# Shaping a minibinder against a glyoxalase-family protein

A leucine on a surface loop marks this binding site, offering a greasy side chain amid polar neighbours. The target is a glyoxalase/fosfomycin resistance/dioxygenase domain-containing protein from Companilactobacillus, possibly just one domain of it.

Target sequence: MKRGIELDMVVSDAMKTAKTFGKIFNLKILEVQSTLKDNDTVLVDMEGMHIHFLSKNEDVGFVVPVSAPETMWINVVVEDIKKTRDSALDMGLKLAIPITKEPYEGLYYMLLKDEDNYQWMVYQEDNN

Starting binder, 63 residues: MRSPEELAERKRVMEEILALVKRKKAEGDPRADELYQILRFAARGGDDAPSAAELQRIYDEYS

The predicted pose of the binder on its target:
Amino acid sequence: MKRGIELDMVVSDAMKTAKTFGKIFNLKILEVQSTLKDNDTVLVDMEGMHIHFLSKNEDVGFVVPVSAPETMWINVVVEDIKKTRDSALDMGLKLAIPITKEPYEGLYYMLLKDEDNYQWMVYQEDNN
Amino acid sequence: MRSPEELAERKRVMEEILALVKRKKAEGDPRADELYQILRFAARGGDDAPSAAELQRIYDEYS
């Protein structure tokens, strides 16, 4: 392993999740492995972060969240937040906070919730 | 990158380890939890995950 941070995320279906986020964000699948189930671990580079999607499997205690974790979330900065929103909605994500302009800094942001209850805070890249 | 043969053998041994964990839990063997954590780590996959040969040695040690 290389020095740095990676994220492990238990999801309902690792390949489906990778394909879904591949339509929403800049994502490259780096590795697909079968452990106890077919294609149940998927390593991606998503917007410059390495993430291991792990398919849920109660036999090994891999469980998806029953509600949105409130103490940690993922922030993503994108080029075009409206395009990202449209892609996310097309893929079935929920728009928990609509695109909003922050009044002090003028940043555009939104909050997406995926099918496994993870929250994704998305910011528009500053092009000024 | 693991070959398809290596992946298939890893899966076979991991299923055997899972069965062993369940048996040891039913027997009240305190080593069941240690073996279970090894299995969970192997199920994560990746380059650092145990090989089929290493998993087999672990199975033999705990069996």

All structures and outcomes here come from computation, not experiment. Each design is compared with the parent sequence, the best binder up to that point. Residues belong to the binder unless marked as the target's.

## Design 1

Q: Suppose Lys11→Tyr/Arg40→Leu is introduced. What happens to binding?

A: It probably weakens greatly. In the parent, Lys11 on helix 1 rests on target Leu36, while Arg40 on helix 2 hydrogen-bonds to the backbone of target Val60. Leucine's side chain cannot make that bond, but the variant has no reliable pose to show which substitution matters.

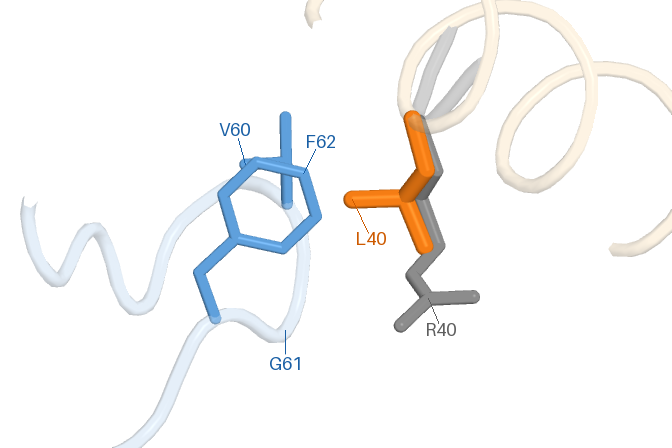
Arg40→Leu, overlaid on the parent's pose near target Val60, Gly61 and Phe62, with the old side chain gray, the new one orange and the target blue. Dashes in these pictures mark polar contacts in a single prediction; the text follows the consensus of the predictions, so the two can differ.

## Design 2

Q: True or false: Met14→Leu/Lys22→Tyr favors binding?

A: False; it is predicted to disfavor binding. On helix 1, Met14 lies against target Leu36 and Lys22 grazes target Asp59. A branched side chain may fit poorly, or the positive charge may be missed; the modelled pose is too uncertain to tell.

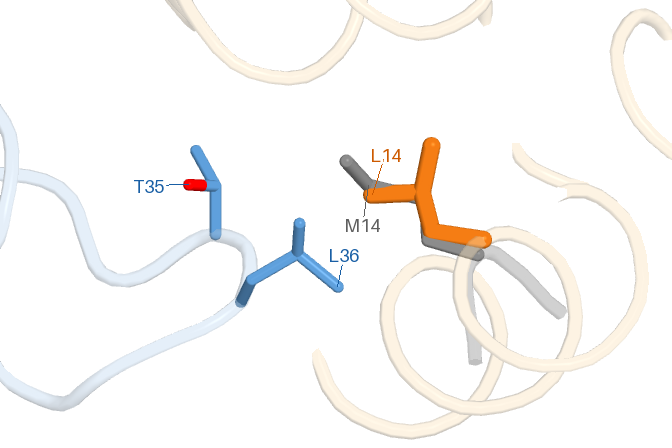
Met14→Leu beside target Thr35 and Leu36.

## Design 3

Q: What does Arg40→Trp/Arg44→Val do to the interaction?

A: It loosens the predicted interaction severely. Arg44 on helix 2 forms salt bridges with target Glu6 and Asp8 and a hydrogen bond with target His52. Valine offers neither, and Arg40 goes too. No dependable pose emerges, plausibly because this polar surface loses both partners.

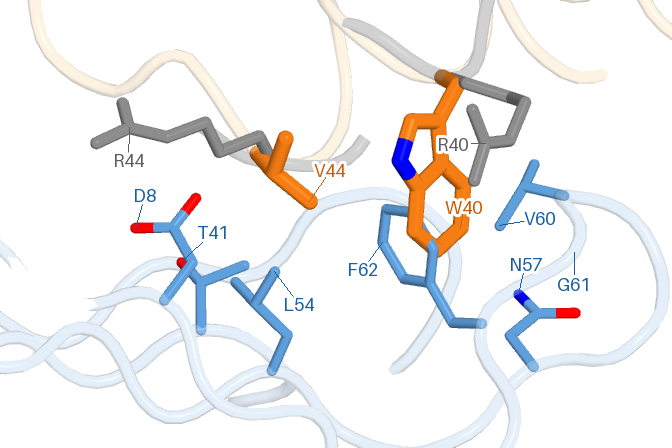
Arg40→Trp/Arg44→Val, overlaid on the parent's pose near target Asp8, Val60 and Phe62.

## Design 4

Q: Should the Leu7→Gln/Met14→Ser variant bind worse than the parent?

A: No, it is expected to bind better, and it becomes the parent sequence. Leu7 on helix 1 only brushes target Ser34, whereas glutamine's amide hydrogen-bonds to the backbone of target Val32 and Ser34. Position 14 shifts its contact from target Leu36 to Thr35. Arg10 also gains a hydrogen bond to target Thr35, and Lys11 a salt bridge with target Asp38. Together, the substitutions seem to seat helix 1 better, although helix 2 sheds some contacts.

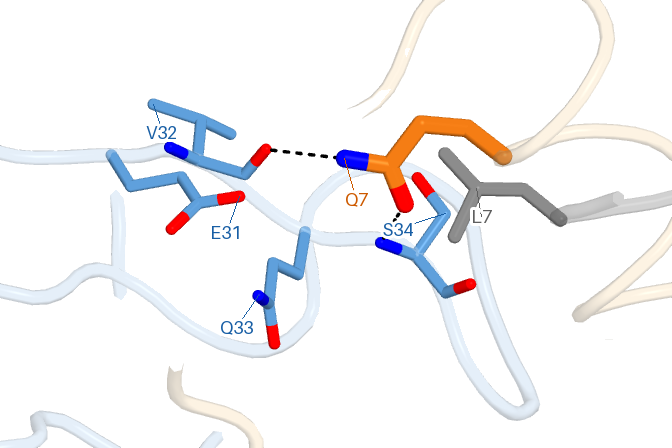
Leu7→Gln beside target Val32, Gln33 and Ser34.

## Design 5

Q: In what direction, if any, does Arg40→Met/Asp48→Tyr move binding?

A: Downward, by prediction. Met40 touches target Phe62 but gives up arginine's packing and backbone hydrogen bond at target Val60. Loop position 48 meets target Met1 either way, so the lost bond is the likelier cause.

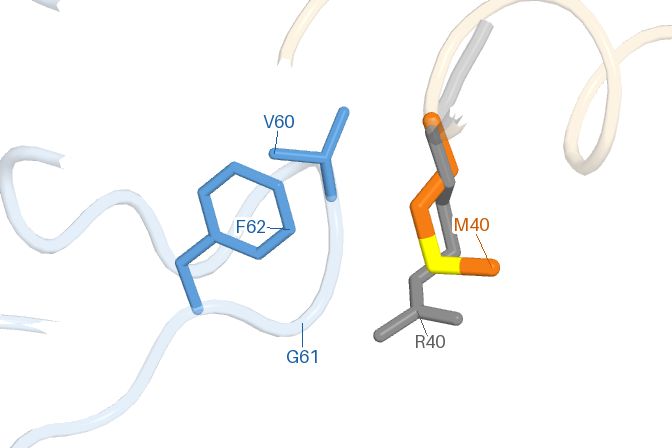
Arg40→Met near target Val60, Gly61 and Phe62.

## Design 6

Q: Is binding increased, decreased or unchanged by Ser14→Leu/Glu15→Lys?

A: Decreased, in the model. Leu14 still touches target Thr35, and Lys15 reaches target Leu36, which glutamate only skims. However, hydrogen bonds from Gln7 to target Val32 and Arg10 to target Thr35 disappear. The larger leucine may nudge helix 1 out of place.

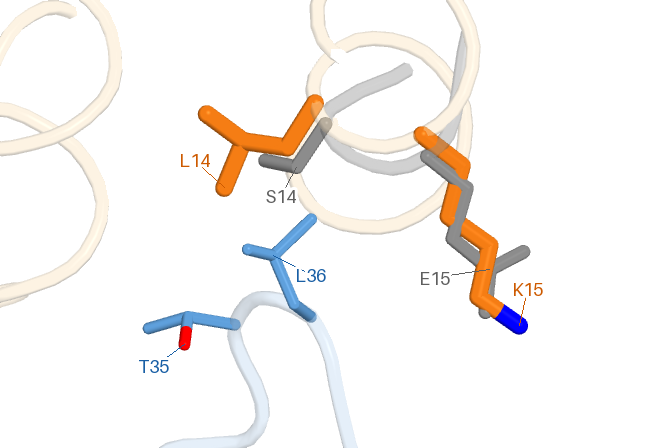
Ser14→Leu/Glu15→Lys beside target Thr35 and Leu36.

## Design 7

Q: Suppose Ala43→Ser is introduced. How does binding respond?

A: Probably with little change, so the parent stays. Either residue on helix 2 touches target Thr35 and Phe62 and hydrogen-bonds to target Thr41 through its backbone. The added hydroxyl finds no partner.

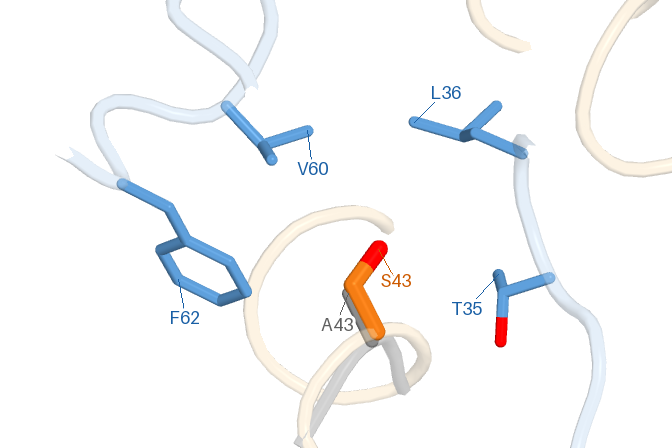
Ala43→Ser near target Thr35 and Phe62.

## Design 8

Q: True or false: Arg2→Phe/Glu15→Lys favors binding?

A: True, as predicted, and both substitutions are carried forward. Arg2, in the N-terminal loop, hardly reaches target Glu31 and Gln33, whereas phenylalanine lays its ring against that glutamine. Lys15 meets target Leu36, while Arg10 and Ser14 gain hydrogen bonds to the backbone of target Ser34 and Thr35, respectively. Since Lys15 also appears in the weaker Design 6, leucine at 14 looks the more suspect there.

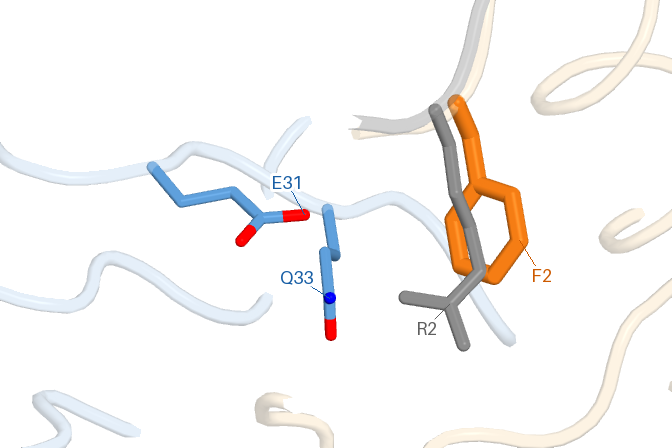
Arg2→Phe beside target Glu31 and Gln33.

## Design 9

Q: What does Leu18→Glu/Tyr36→Arg do to the interaction?

A: It loosens the modelled interaction greatly. Leu18 on helix 1 spans target Leu36 and Asp59; glutamate keeps both contacts but brings negative charge next to the aspartate. On helix 2, Arg36 trades tyrosine's hydrogen bonds to the backbone of target Val60 and Gly61 for one to Asp59. Repulsion and the altered bonding may both contribute.

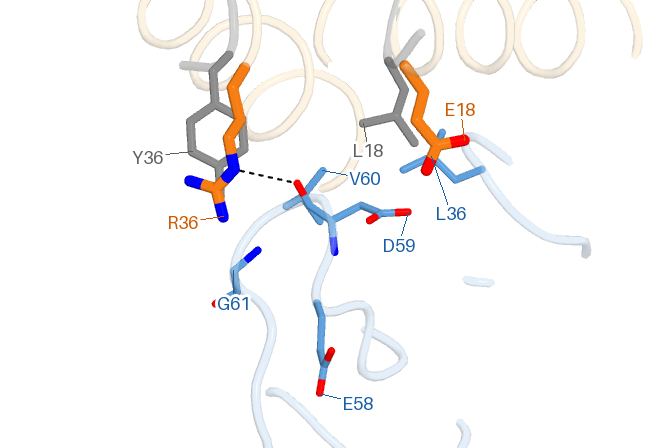
Leu18→Glu/Tyr36→Arg near target Leu36, Asp59, Val60 and Gly61.

## Design 10

Q: Should the Glu16→Gln variant bind worse than the parent?

A: No, it is expected to bind about the same, and the parent is retained. Neither side chain at this helix 1 position makes lasting contact with the target, which may be why the charge matters little.

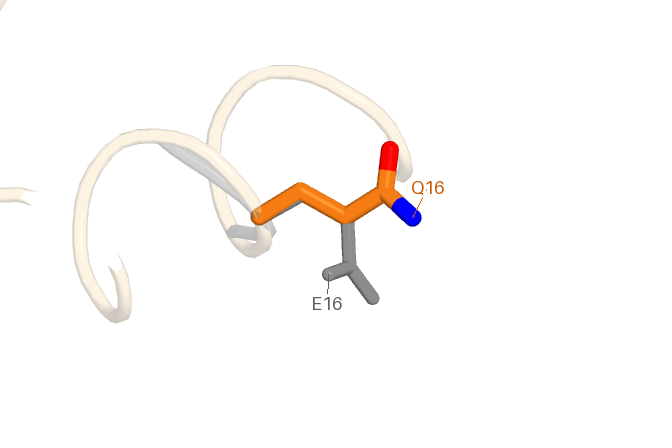
Glu16→Gln, with no target residue close enough to draw.

## Design 11

Q: Which way, if any, does Lys11→Gln/Tyr36→Val move binding?

A: Downward, in the prediction. Gln11 still lies along target Thr35, Leu36 and Lys37, but the salt bridge with target Asp38 becomes a neutral hydrogen bond. Short Val36 scarcely reaches target Val60 and loses tyrosine's bonds to the target backbone. Either loss could be responsible.

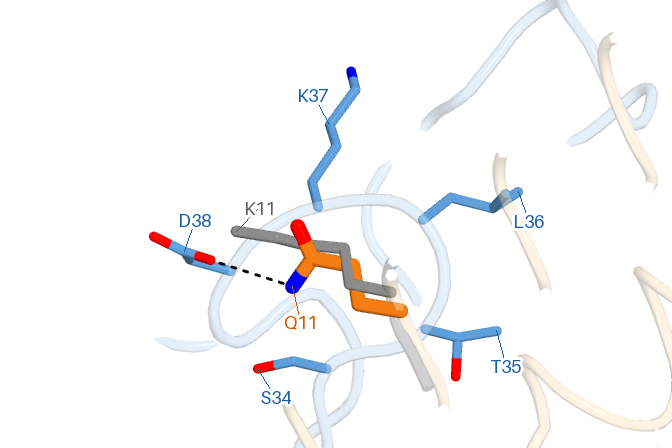
Lys11→Gln beside the target loop from Ser34 to Asp38.

## Design 12

Q: Is binding increased, decreased or unchanged by Phe2→Thr?

A: Predicted binding is decreased. Threonine gives up the ring's contact with target Gln33 and only grazes target Glu31. Gln7 also loses its hydrogen bond to target Val32, suggesting that Phe2 helps steady the start of helix 1.

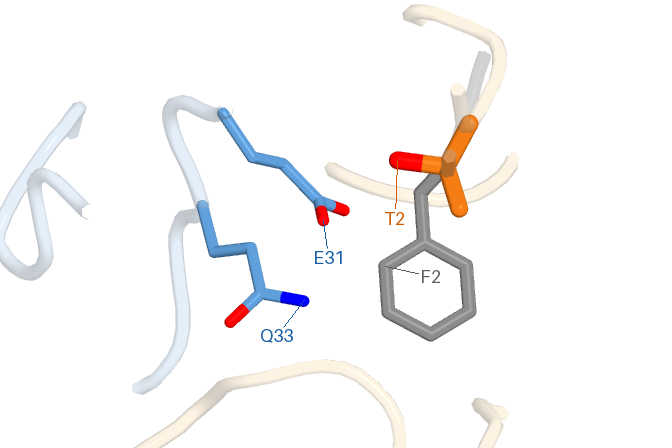
Phe2→Thr near target Glu31 and Gln33.

## Design 13

Q: Suppose Phe41→Asp is introduced. What happens to binding?

A: It likely improves, and this becomes the parent sequence. Neither residue at this helix 2 position holds a steady contact with the target. Neighbouring Arg40 gains contact with target Phe62, while Asp48 leaves target Met1. These small shifts do not clearly explain the gain.

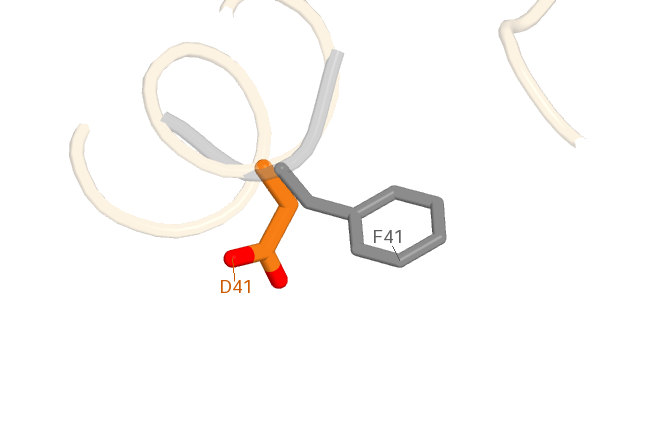
Phe41→Asp, with no target residue near enough to show.

## Design 14

Q: True or false: Arg10→Met/Ala42→Val favors binding?

A: False; it is predicted to disfavor binding strongly. Met10 on helix 1 touches target Thr35 but lacks arginine's hydrogen bonds to it and to target Ser34. Val42 on helix 2 engages target Thr35 more than alanine does, yet Phe2, Gln7 and Ser14 each lose an interaction. The new packing seems a poor exchange for the polar network.

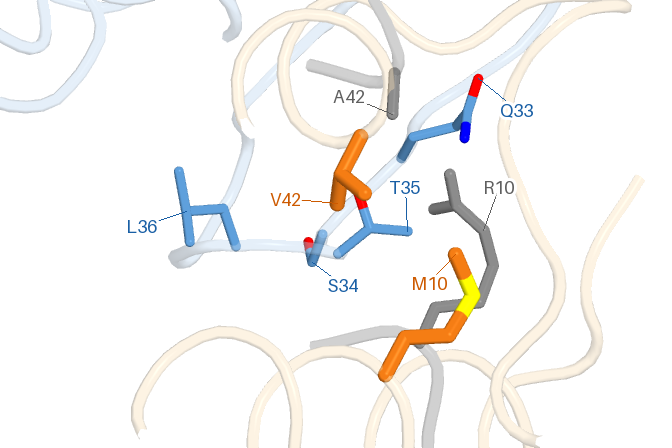
Arg10→Met/Ala42→Val around target Ser34 and Thr35.

## Design 15

Q: What does Arg10→Leu/Arg40→Ile do to the interaction?

A: It loosens the computed interaction drastically, leaving no trustworthy pose. These arginines hydrogen-bond to separate target loops, at Ser34 and Thr35 and at Val60. Hydrocarbon side chains cannot do so, and both helices presumably lose an anchor.

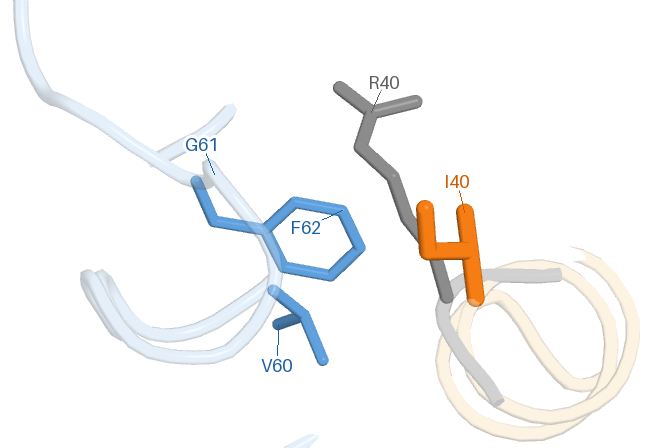
Arg40→Ile near target Val60, Gly61 and Phe62.

## Design 16

Q: Should the Ala43→Phe variant bind worse than the parent?

A: No, it is predicted to bind about equally, and alanine stays. Beyond target Phe62, the ring reaches target Thr35, Leu36, Asp40 and Val60. But Arg44 loses its salt bridge with target Asp8, and Gly46 its backbone hydrogen bond to target Gln33. Gains and losses appear to cancel.

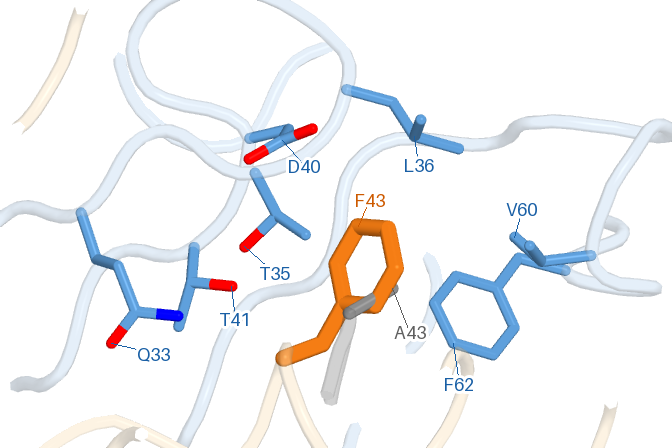
Ala43→Phe among target Thr35, Leu36, Val60 and Phe62.

## Design 17

Q: In what direction, if any, does Ser14→Asp/Lys15→Glu move binding?

A: Sharply downward, by prediction. Ser14 hydrogen-bonds to the backbone of target Thr35, and both original residues touch target Leu36. Two carboxylates may be unwelcome against that leucine, on a loop already carrying target Asp38, though the pose is too doubtful to confirm this.

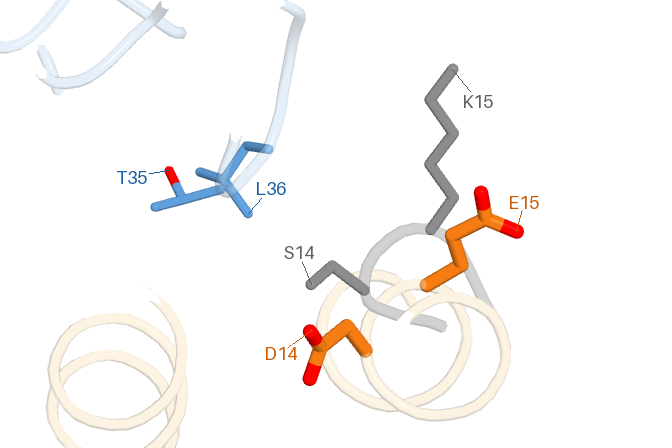
Ser14→Asp/Lys15→Glu beside target Thr35 and Leu36.

## Design 18

Q: Is binding increased, decreased or unchanged by Leu18→Gln?

A: Decreased, as modelled. Glutamine keeps leucine's contacts and adds a hydrogen bond to target Asp59, but Lys22 loses its salt bridge with that aspartate. With glutamate also faring badly in Design 9, a nonpolar side chain seems the better neighbour for target Leu36.

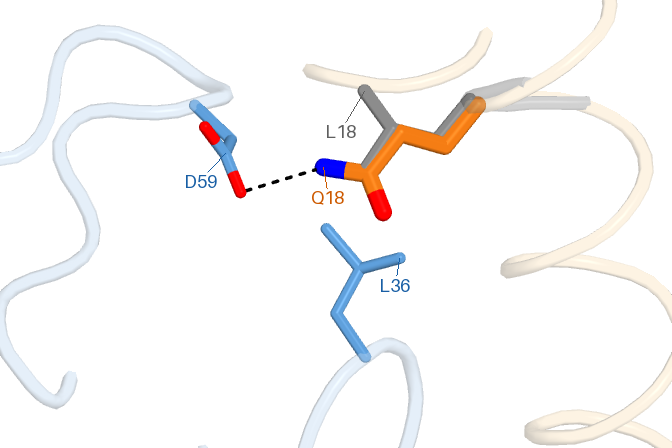
Leu18→Gln between target Leu36 and Asp59.

## Design 19

Q: Suppose Lys11→Leu/Ser14→His is introduced. What becomes of binding?

A: It probably weakens greatly. Leucine cannot form the salt bridge from Lys11 to target Asp38, and histidine may crowd the spot where serine meets target Thr35. Without a credible pose, the two effects cannot be separated.

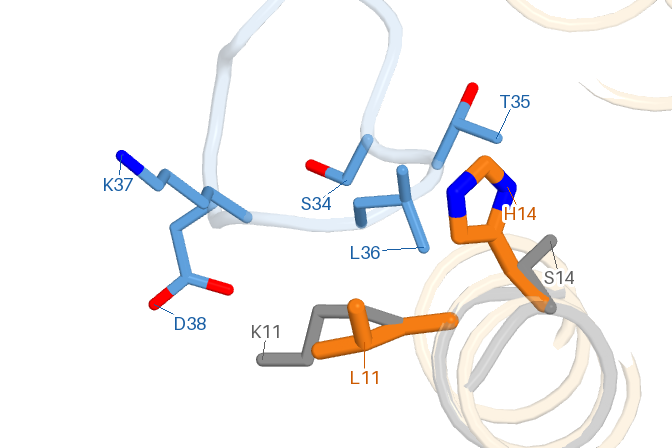
Lys11→Leu/Ser14→His, overlaid on the parent's pose along target Ser34 to Asp38.

## What this target wants from a binder

The best overall is Design 13, carrying Arg2→Phe/Leu7→Gln/Met14→Ser/Glu15→Lys/Phe41→Asp. It is predicted to bind far better than the starting binder, with a confidently modelled interface.

Final sequence: MFSPEEQAERKRVSKEILALVKRKKAEGDPRADELYQILRDAARGGDDAPSAAELQRIYDEYS

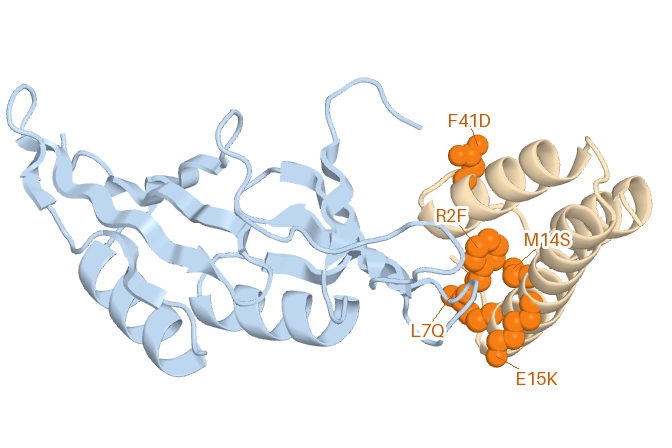
The final complex, with the target pale blue, the binder pale orange and side chains that differ from the start as orange spheres.

Along target Val32 to Asp38, the predictions favor hydrogen-bonding side chains on helix 1: Gln7, Arg10 and a small Ser14, with Lys11 pairing with target Asp38. Around these, Phe2 covers target Gln33, Lys15 and nonpolar Leu18 flank target Leu36, and Lys22 pairs with target Asp59.

On helix 2, they favor long side chains that both pack and hydrogen-bond: Tyr36 and Arg40 at target Val60 to Phe62, and positive Arg44 at target Asp8. Position 43 accepts alanine, serine or phenylalanine, and position 16 tolerates glutamine. Asp41 is preferred to phenylalanine for unclear reasons.

The predictions argue against replacing the interface arginines or Lys11 with hydrophobic residues, putting bulk or negative charge at 14, making 18 polar, or shrinking Phe2 to threonine. Most of this evidence comes from paired substitutions, so the individual preferences are firmest at positions 2, 18 and 41.